The target is small ribosomal subunit protein uS15: MTMTKAKKKEVIEKVSAGPNDTGSSSSQVALLTERIQYLSKHLTNNPKDNSSKRGLSLLISKRKSLLSYLERTNKEEYQKLIKQLGLRK

The starting antibody Fv, numbered sequentially along each chain: VH: QVQLQESGPGLVKPSETLSLTCTVSGFTGDFRDDHWVRQAPGKGLEWLGVIYNGVLPVYNTPFTSRLTISVDTSKNQFSLKLSSVTAADTAVYYCARESIGLLPHWGQGTLVTVSS VL: EIVLTQSPDFQSVTPKEKVTITCRASQSISRLLHWYQQKPDQSPKLLIKHADVLESGIPSRFSGSGSGTDFTLTINSLEAEDAATYYCQQYSTLPFTFGQGTKLEIK

Computed backbone of the complex, before any changes:
């Protein structure tokens, strides 16, 4: 499930904001979201793959931690990010 | 507004399977992180499990052998099956939809009694 | 599993007084804790998210604080409608767990 260098760059650039990009957290959330979507699609077709289940669980937890941090520390960026990524309230 | 509604039988015999469905309306997003929580009469809240993105169930440890959570995306429903029930499983059962770690949307709850 | 222990279990309180409820986690959960209010025969209602962020529509007399293992919910001028049971909930690690609850009654 390794993302290509080109895909990583595309994902990061989508959420990077202007010249003062604070997007280390936003970039991580965007990358995690892509990985989560990939693993979710994989598990639809391979529901007994326990290694992928554990990996998906860890990615979901990490994304929640970063998003809670963003909502606490930069609510405007949080709201922009969840709209950009199709995550919803 | 997201709204959740539990449905299913209110009375289940011991050793049988408790089966509930939660219908979700007002939902517009792409992610379905749906939880079941229960509350025995006079007791606190007990988290049962979640199904993340409709594909990844995670169950609370005491329930791993008895609990199944599944999704029917075409009907905007998710379900709970709890097998081999006893009187200890009598509780109000809530469905809830997570928003990134939060449970801001809960159903009204449905009492299920396990009795002969 | 992360155990959340609330204190007190029960408190009889006078309107307009300040009320403090605590929640202690068995291991560090950073700020990954929510507070809920539950009135009789109702489902739980989210009050405070991420330890200290007030949910939209919740009166400003409610506030939360804490990080790590020790967390506090404060009601700064108790209203009669605040008589309810309050639960903390952690979301740092699955399974999600709740505190045992703190019941507030009006004297």
């Amino acid at each position: 499930m390794t993302m290509t260098k080109a895909k990583k760059k595309e994902v990061i650039e989508k959420v990077s904001a202007g010249p003062n990009d604070t997007g280390s957290s936003s970039s991580q959330v965007a990358l995690l979201t892509e990985r989560i979507q990939y693993l979710s699609k994989h598990l639809t077709n391979n529901p007994k793959d326990n290694s992928s289940k554990r990996g998906l669980s860890l990615l979901i937890s990490k994304r929640k931690s970063l998003l809670s941090y963003l909502e606490r520390t930069n609510k405007e960026e949080y709201q922009k990010l969840i709209k950009q990524l199709g995550l919803r309230k | 507004q997201v709204q959740l509604q539990e449905s299913g039988p209110g009375l289940v015999k011991p050793s049988e399977t408790l089966s509930l469905t939660c219908t979700v309306s007002g939902f517009t997003g792409d992610f379905r992180d749906d939880h079941w929580v229960r509350q025995a009469p006079g007791k606190g809240l007990e988290w049962l499990g979640v199904i993340y993105n409709g594909v990844l169930p995670v169950y609370n440890t005491p329930f791993t052998s008895r609990l199944t959570i599944s999704v029917d995306t075409s009907k905007n429903q998710f379900s709970l099956k709890l097998s081999s029930v006893t009187a200890a499983d009598t509780a109000v059962y809530y469905c809830a939809r997570e928003s990134i770690g939060l449970l801001p949307h809960w159903g009204q709850g449905t009492l299920v009694t396990v009795s002969s | 599993e992360i155990v959340l222990t609330q204190s007190p279990d029960f408190q009889s309180v006078t309107p307009k007084e300040k009320v403090t409820i605590t929640c202690r986690a068995s291991q560090s959960i950073s700020r990954l804790l929510h507070w809920y209010q539950q009135k009789p025969d109702q489902s739980p209602k989210l009050l405070i998210k991420h330890a200290d962020v007030l949910e939209s529509g919740i009166p400003s007399r409610f506030s939360g604080s804490g990080s790590g293992t020790d967390f506090t919910l404060t009601i700064n001028s108790l209203e009669a409608e605040d008589a309810a049971t309050y639960y903390c909930q952690q979301y740092s690690t699955l399974p999600f767990t709740f505190g045992q609850g703190t019941k507030l009654e009006i004297k």

None of these binders has been made or assayed, so all structures and binding effects are predictions.

## Variant 1: light D52N

Light D52N, in CDR-L2, ranks level with the starting design, which remains the reference. The aspartate forms a salt bridge with target R72, whereas the neutral asparagine only grazes it. Elsewhere, heavy F31 gains contact with target Q37. The bridge appears dispensable here.

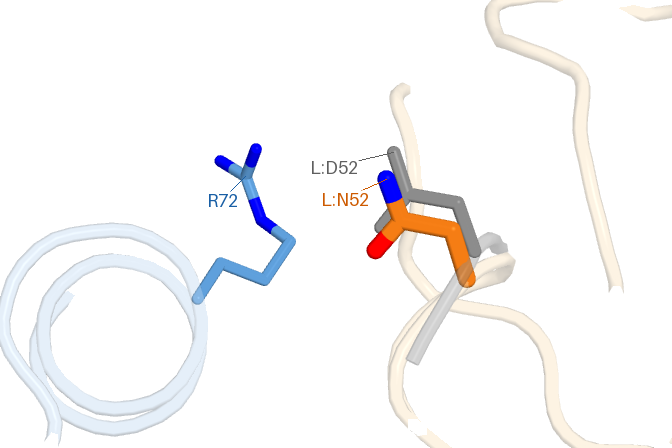
Light D52N beside target R72, with the old side chain gray, the new one orange and target residues blue. Each close-up shows one of several predicted models, with close polar atoms joined by dashes; some don't hold up in repeat predictions, and the text doesn't count them.

## Variant 2: light R31Q

Light R31Q, in CDR-L1, leaves the ranking about the same and is not kept. The original arginine lies against target R72, putting like charges together. Glutamine keeps the contact and adds a hydrogen bond, but relieving the repulsion is apparently not enough to help.

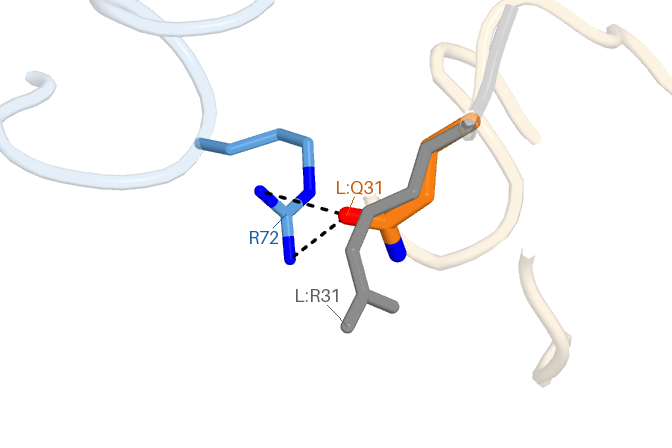
Light R31Q with target R72.

## Variant 3: heavy F27I

With heavy F27I in CDR-H1, predicted binding is essentially unchanged, and the reference stays. Neither side chain consistently reaches the target. A backbone hydrogen bond appears between heavy D30 and target G86, without evident benefit.

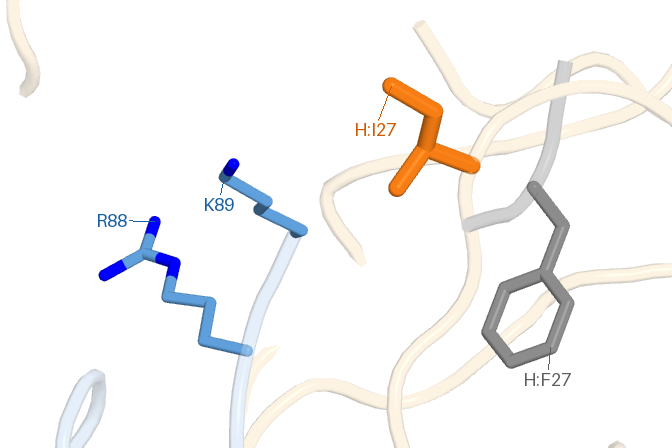
Heavy F27I with target R88 and K89.

## Variant 4: heavy R32E/N53V

Heavy R32E/N53V, spanning CDR-H1 and CDR-H2, is a poorer predicted binder and is dropped. In the reference, heavy R32 only brushes target R88, while heavy N53 hydrogen-bonds to target S40. Valine's side chain cannot make that bond, which may contribute. However, the variant cannot be placed reliably on the target, so its contacts are unknown, and neither substitution can be blamed alone.

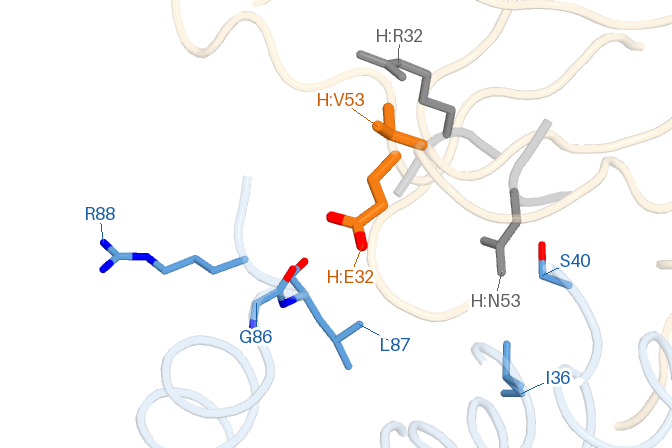
Heavy R32E/N53V with target I36, S40, G86, L87 and R88.

## Variant 5: heavy L102R / light F96D

Heavy L102R in CDR-H3, combined with light F96D in CDR-L3, ranks higher, and both substitutions enter the reference. Heavy L102 has no consistent partner, but the longer, positively charged arginine forms a salt bridge with target E71 and a hydrogen bond with target Y78.

Light F96 skims target K64, and its replacement makes no lasting contact. Light L32 also settles against target S65. The arginine looks the likelier source of the gain, though this pair alone cannot establish that.

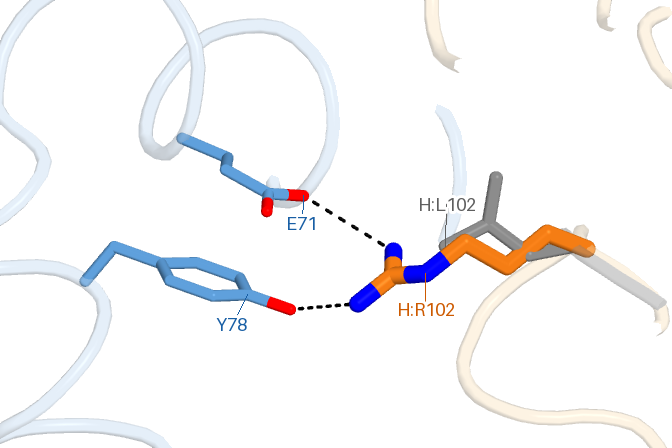
Heavy L102R with target E71 and Y78.

## Variant 6: light R31F

Light R31F gives a better predicted binder and is carried forward. Where arginine meets only the like-charged target R72, phenylalanine lies across S68, Y69 and R72 on the target helix. Light H50 also gains a hydrogen bond to target R72 involving the backbone. Since glutamine also removed the charge, without helping the starting design, the ring's broader packing probably explains the gain.

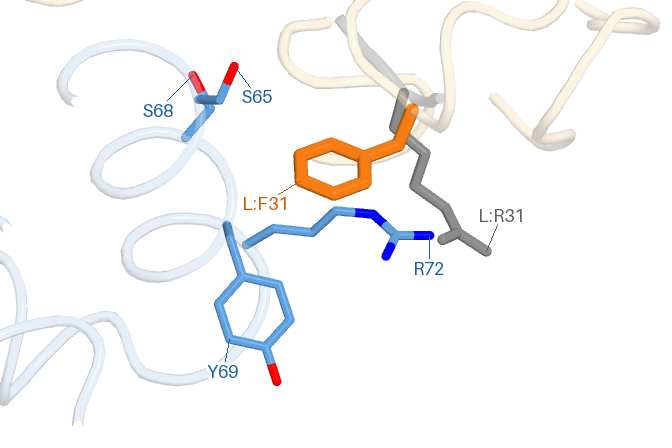
Light R31F with target S65, S68, Y69 and R72.

## Variant 7: heavy F31E

Heavy F31E, in CDR-H1, ranks higher and becomes the reference. Although this phenylalanine touches target L87 in the starting design, it has no stable contact in variant 6. Glutamate forms a salt bridge with target R63 while resting against L87, and the backbones of heavy D30 and target G86 become hydrogen-bonded. A charged partner plausibly anchors this loop better than a loosely placed ring does.

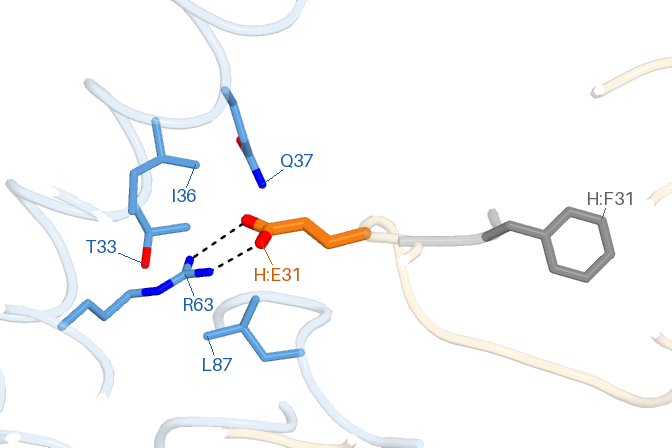
Heavy F31E, with the old binder overlaid on the new pose, and target T33, I36, Q37, R63 and L87.

## Variant 8: light D96F

Restoring the starting residue with light D96F makes no real difference to the ranking, so the reference keeps aspartate. The aspartate has no regular target partner, and the ring only skims target K64. This points to heavy L102R as the useful substitution in variant 5.

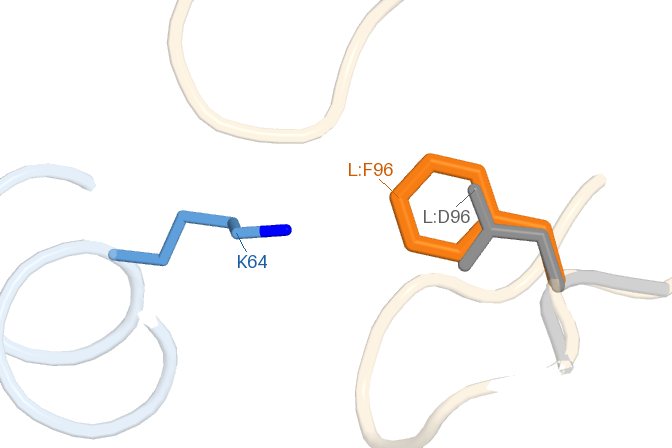
Light D96F with target K64.

## Variant 9: heavy R32N/S99T

Heavy R32N/S99T ranks alongside the reference and is not adopted. Neither residue at heavy position 32 engages the target steadily. In CDR-H3, serine sits against target K89, whereas threonine only grazes target Y78. The backbone bond from heavy D30 to target G86 also disappears, suggesting that neither lost contact is essential.

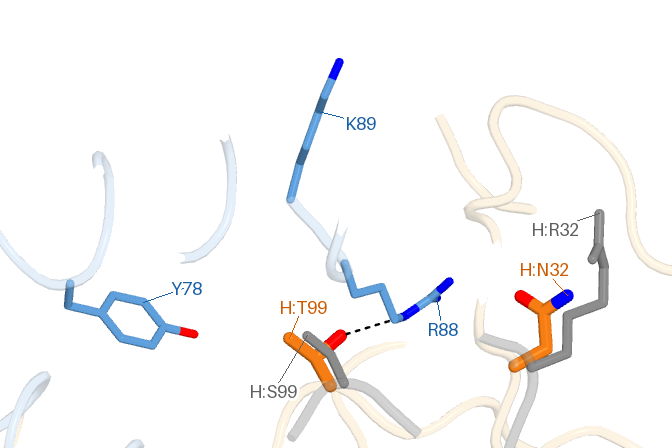
Heavy R32N/S99T with target Y78, R88 and K89.

## Variant 10: heavy P104D

Heavy P104D, in CDR-H3, is neither a better nor a poorer predicted binder, and the reference stands. Both proline and aspartate lack persistent target contacts, so the added charge presumably has nothing to pair with.

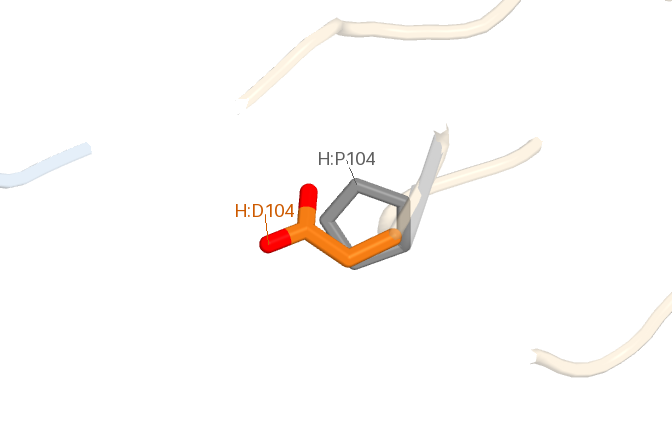
Heavy P104D, with no target residue near enough to draw.

## Variant 11: light L32H/D96Y

The ranking holds steady with light L32H/D96Y, and neither substitution is kept. In CDR-L1, histidine brushes target S65 and S68 much as leucine does. Tyrosine adds a hydrogen bond to target K64 that aspartate lacks, and heavy I100 gains contact with target S68. An extra bond may add little because that lysine already has heavy-chain partners.

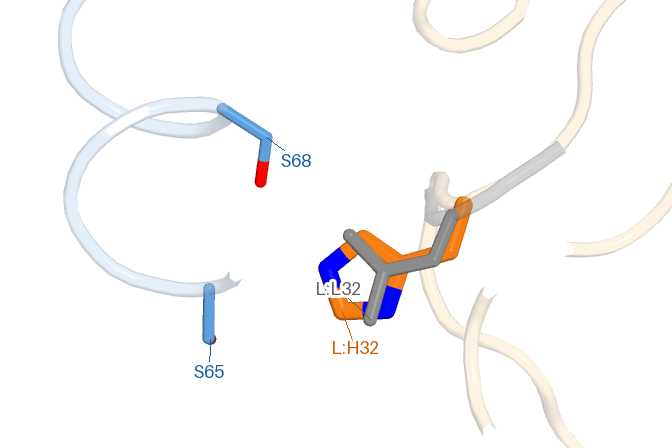
Light L32H with target S65 and S68.

## Variant 12: light Y91I

Light Y91I, in CDR-L3, roughly ties with the reference and is set aside. Tyrosine touches and hydrogen-bonds to target S68, while isoleucine leans on target K64 instead. Heavy S99 also loses contact with target K89. The new packing may offset these losses.

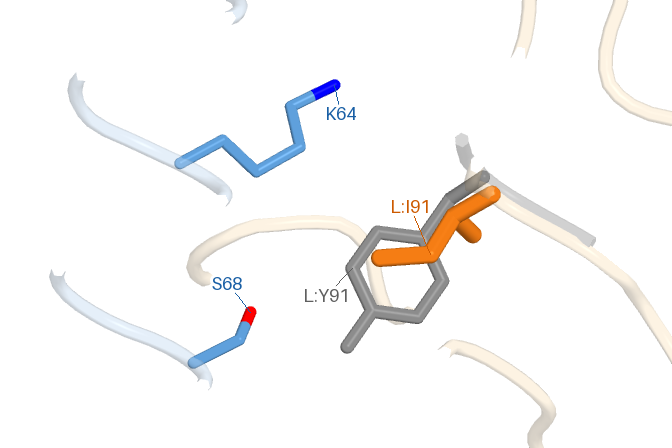
Light Y91I with target K64 and S68.

## Variant 13: heavy D30T

Heavy D30T, in CDR-H1, is a comparable predicted binder, leaving the reference in place. The bond to target G86 survives, as one between two backbones can. Threonine also nestles against that glycine and adds a hydrogen bond to its backbone, yet these contacts bring no clear advantage.

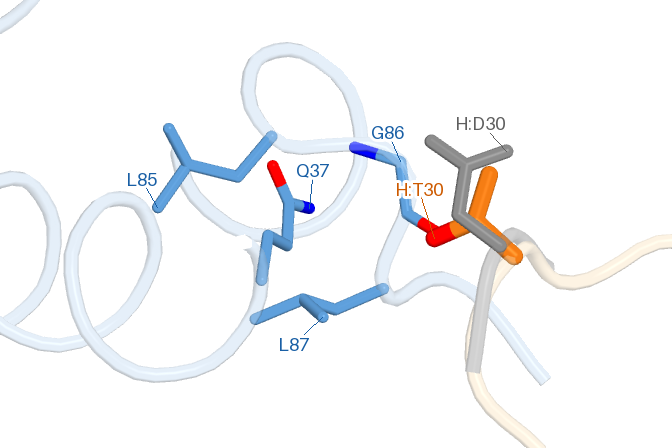
Heavy D30T with target Q37, L85, G86 and L87.

## Variant 14: light L32G

Light L32G ranks about the same and is not carried forward. Glycine gives up leucine's marginal contacts with target S65 and S68, and neighboring light F31 loses its packing against target S68 and Y69. The contacts do not explain why this is tolerated, which tempers the packing explanation for variant 6.

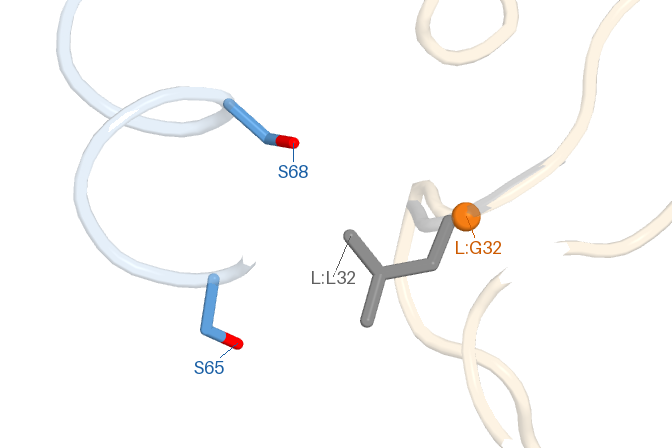
Light L32G with target S65 and S68.

## Variant 15: heavy L56Y / light L32P

Heavy L56Y in CDR-H2, together with light L32P, ranks far lower and is discarded. Tyrosine retains leucine's contacts with target K53, L56 and S57, adding a hydrogen bond to S57. Proline grazes target R72 instead of S65 and S68.

Meanwhile, light K49 and H50 stop packing against target E71, and light H50 loses its backbone hydrogen bond with target R72. Because histidine and glycine are tolerated at light position 32, proline's constrained backbone may be disturbing this patch. A cost from the bulkier tyrosine cannot be excluded.

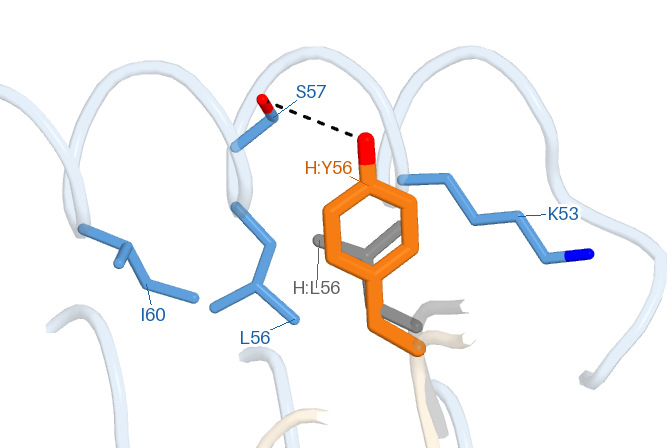
Heavy L56Y with target K53, L56, S57 and I60.

## Variant 16: heavy G101K / light Y91H

Pairing heavy G101K in CDR-H3 with light Y91H gives a much poorer predicted binder, so the reference stays. Glycine scarcely meets target K64, while lysine reaches target I82. Histidine trades tyrosine's contacts with target S68 for a backbone hydrogen bond with target K64.

The binder shifts on the target, breaking the hydrogen bonds from heavy D30 to target G86 and from heavy Y52 to target K64. Heavy E31 also leaves target L87. Since light position 91 tolerates isoleucine, a lack of room for lysine is a plausible cause, though neither substitution is tested alone.

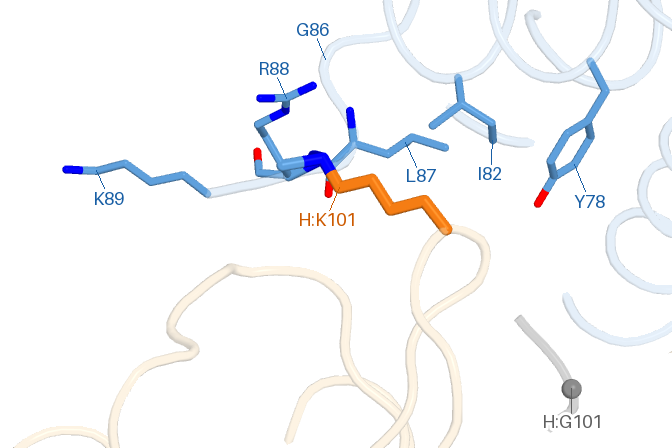
Heavy G101K, with the old binder overlaid on the new pose, and target Y78, I82, G86, L87, R88 and K89.

## The final design

The best design is variant 7, which carries heavy F31E/L102R and light R31F/F96D. It ranks far higher than the start, and its interface is predicted with confidence.

Its sequence: VH: QVQLQESGPGLVKPSETLSLTCTVSGFTGDERDDHWVRQAPGKGLEWLGVIYNGVLPVYNTPFTSRLTISVDTSKNQFSLKLSSVTAADTAVYYCARESIGRLPHWGQGTLVTVSS VL: EIVLTQSPDFQSVTPKEKVTITCRASQSISFLLHWYQQKPDQSPKLLIKHADVLESGIPSRFSGSGSGTDFTLTINSLEAEDAATYYCQQYSTLPDTFGQGTKLEIK

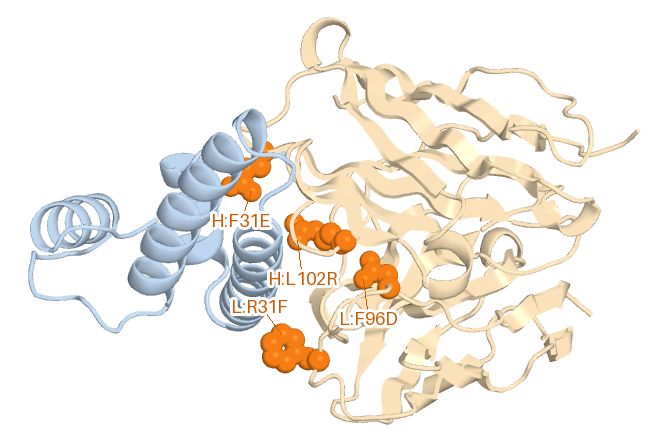
The final complex, with the target pale blue, the binder pale orange and side chains that differ from the start as orange spheres.

The predictions favor complementary charges placed within reach of a partner: glutamate at heavy 31 for target R63, and arginine at heavy 102 for target E71 and Y78. At light 31 they favor an aromatic ring along target S68, Y69 and R72 over arginine or glutamine.

The modelled interface also rests on residues not tested individually. Acidic heavy D33 and E98 pair with target K89 and K64 respectively, while light K49 and H50 engage target E71. Heavy Y52 and N53 supply hydrogen bonds to target K64 and S40, and hydrophobic heavy V55, L56 and I100 cover the target's helices.

Substitutions at heavy 27, 30 and 104 or light 52 and 96 make little predicted difference. The cautions all come from paired substitutions and are less certain: the predictions favor keeping heavy 53 polar, heavy 56 as leucine and heavy 101 small, and avoiding proline at light 32.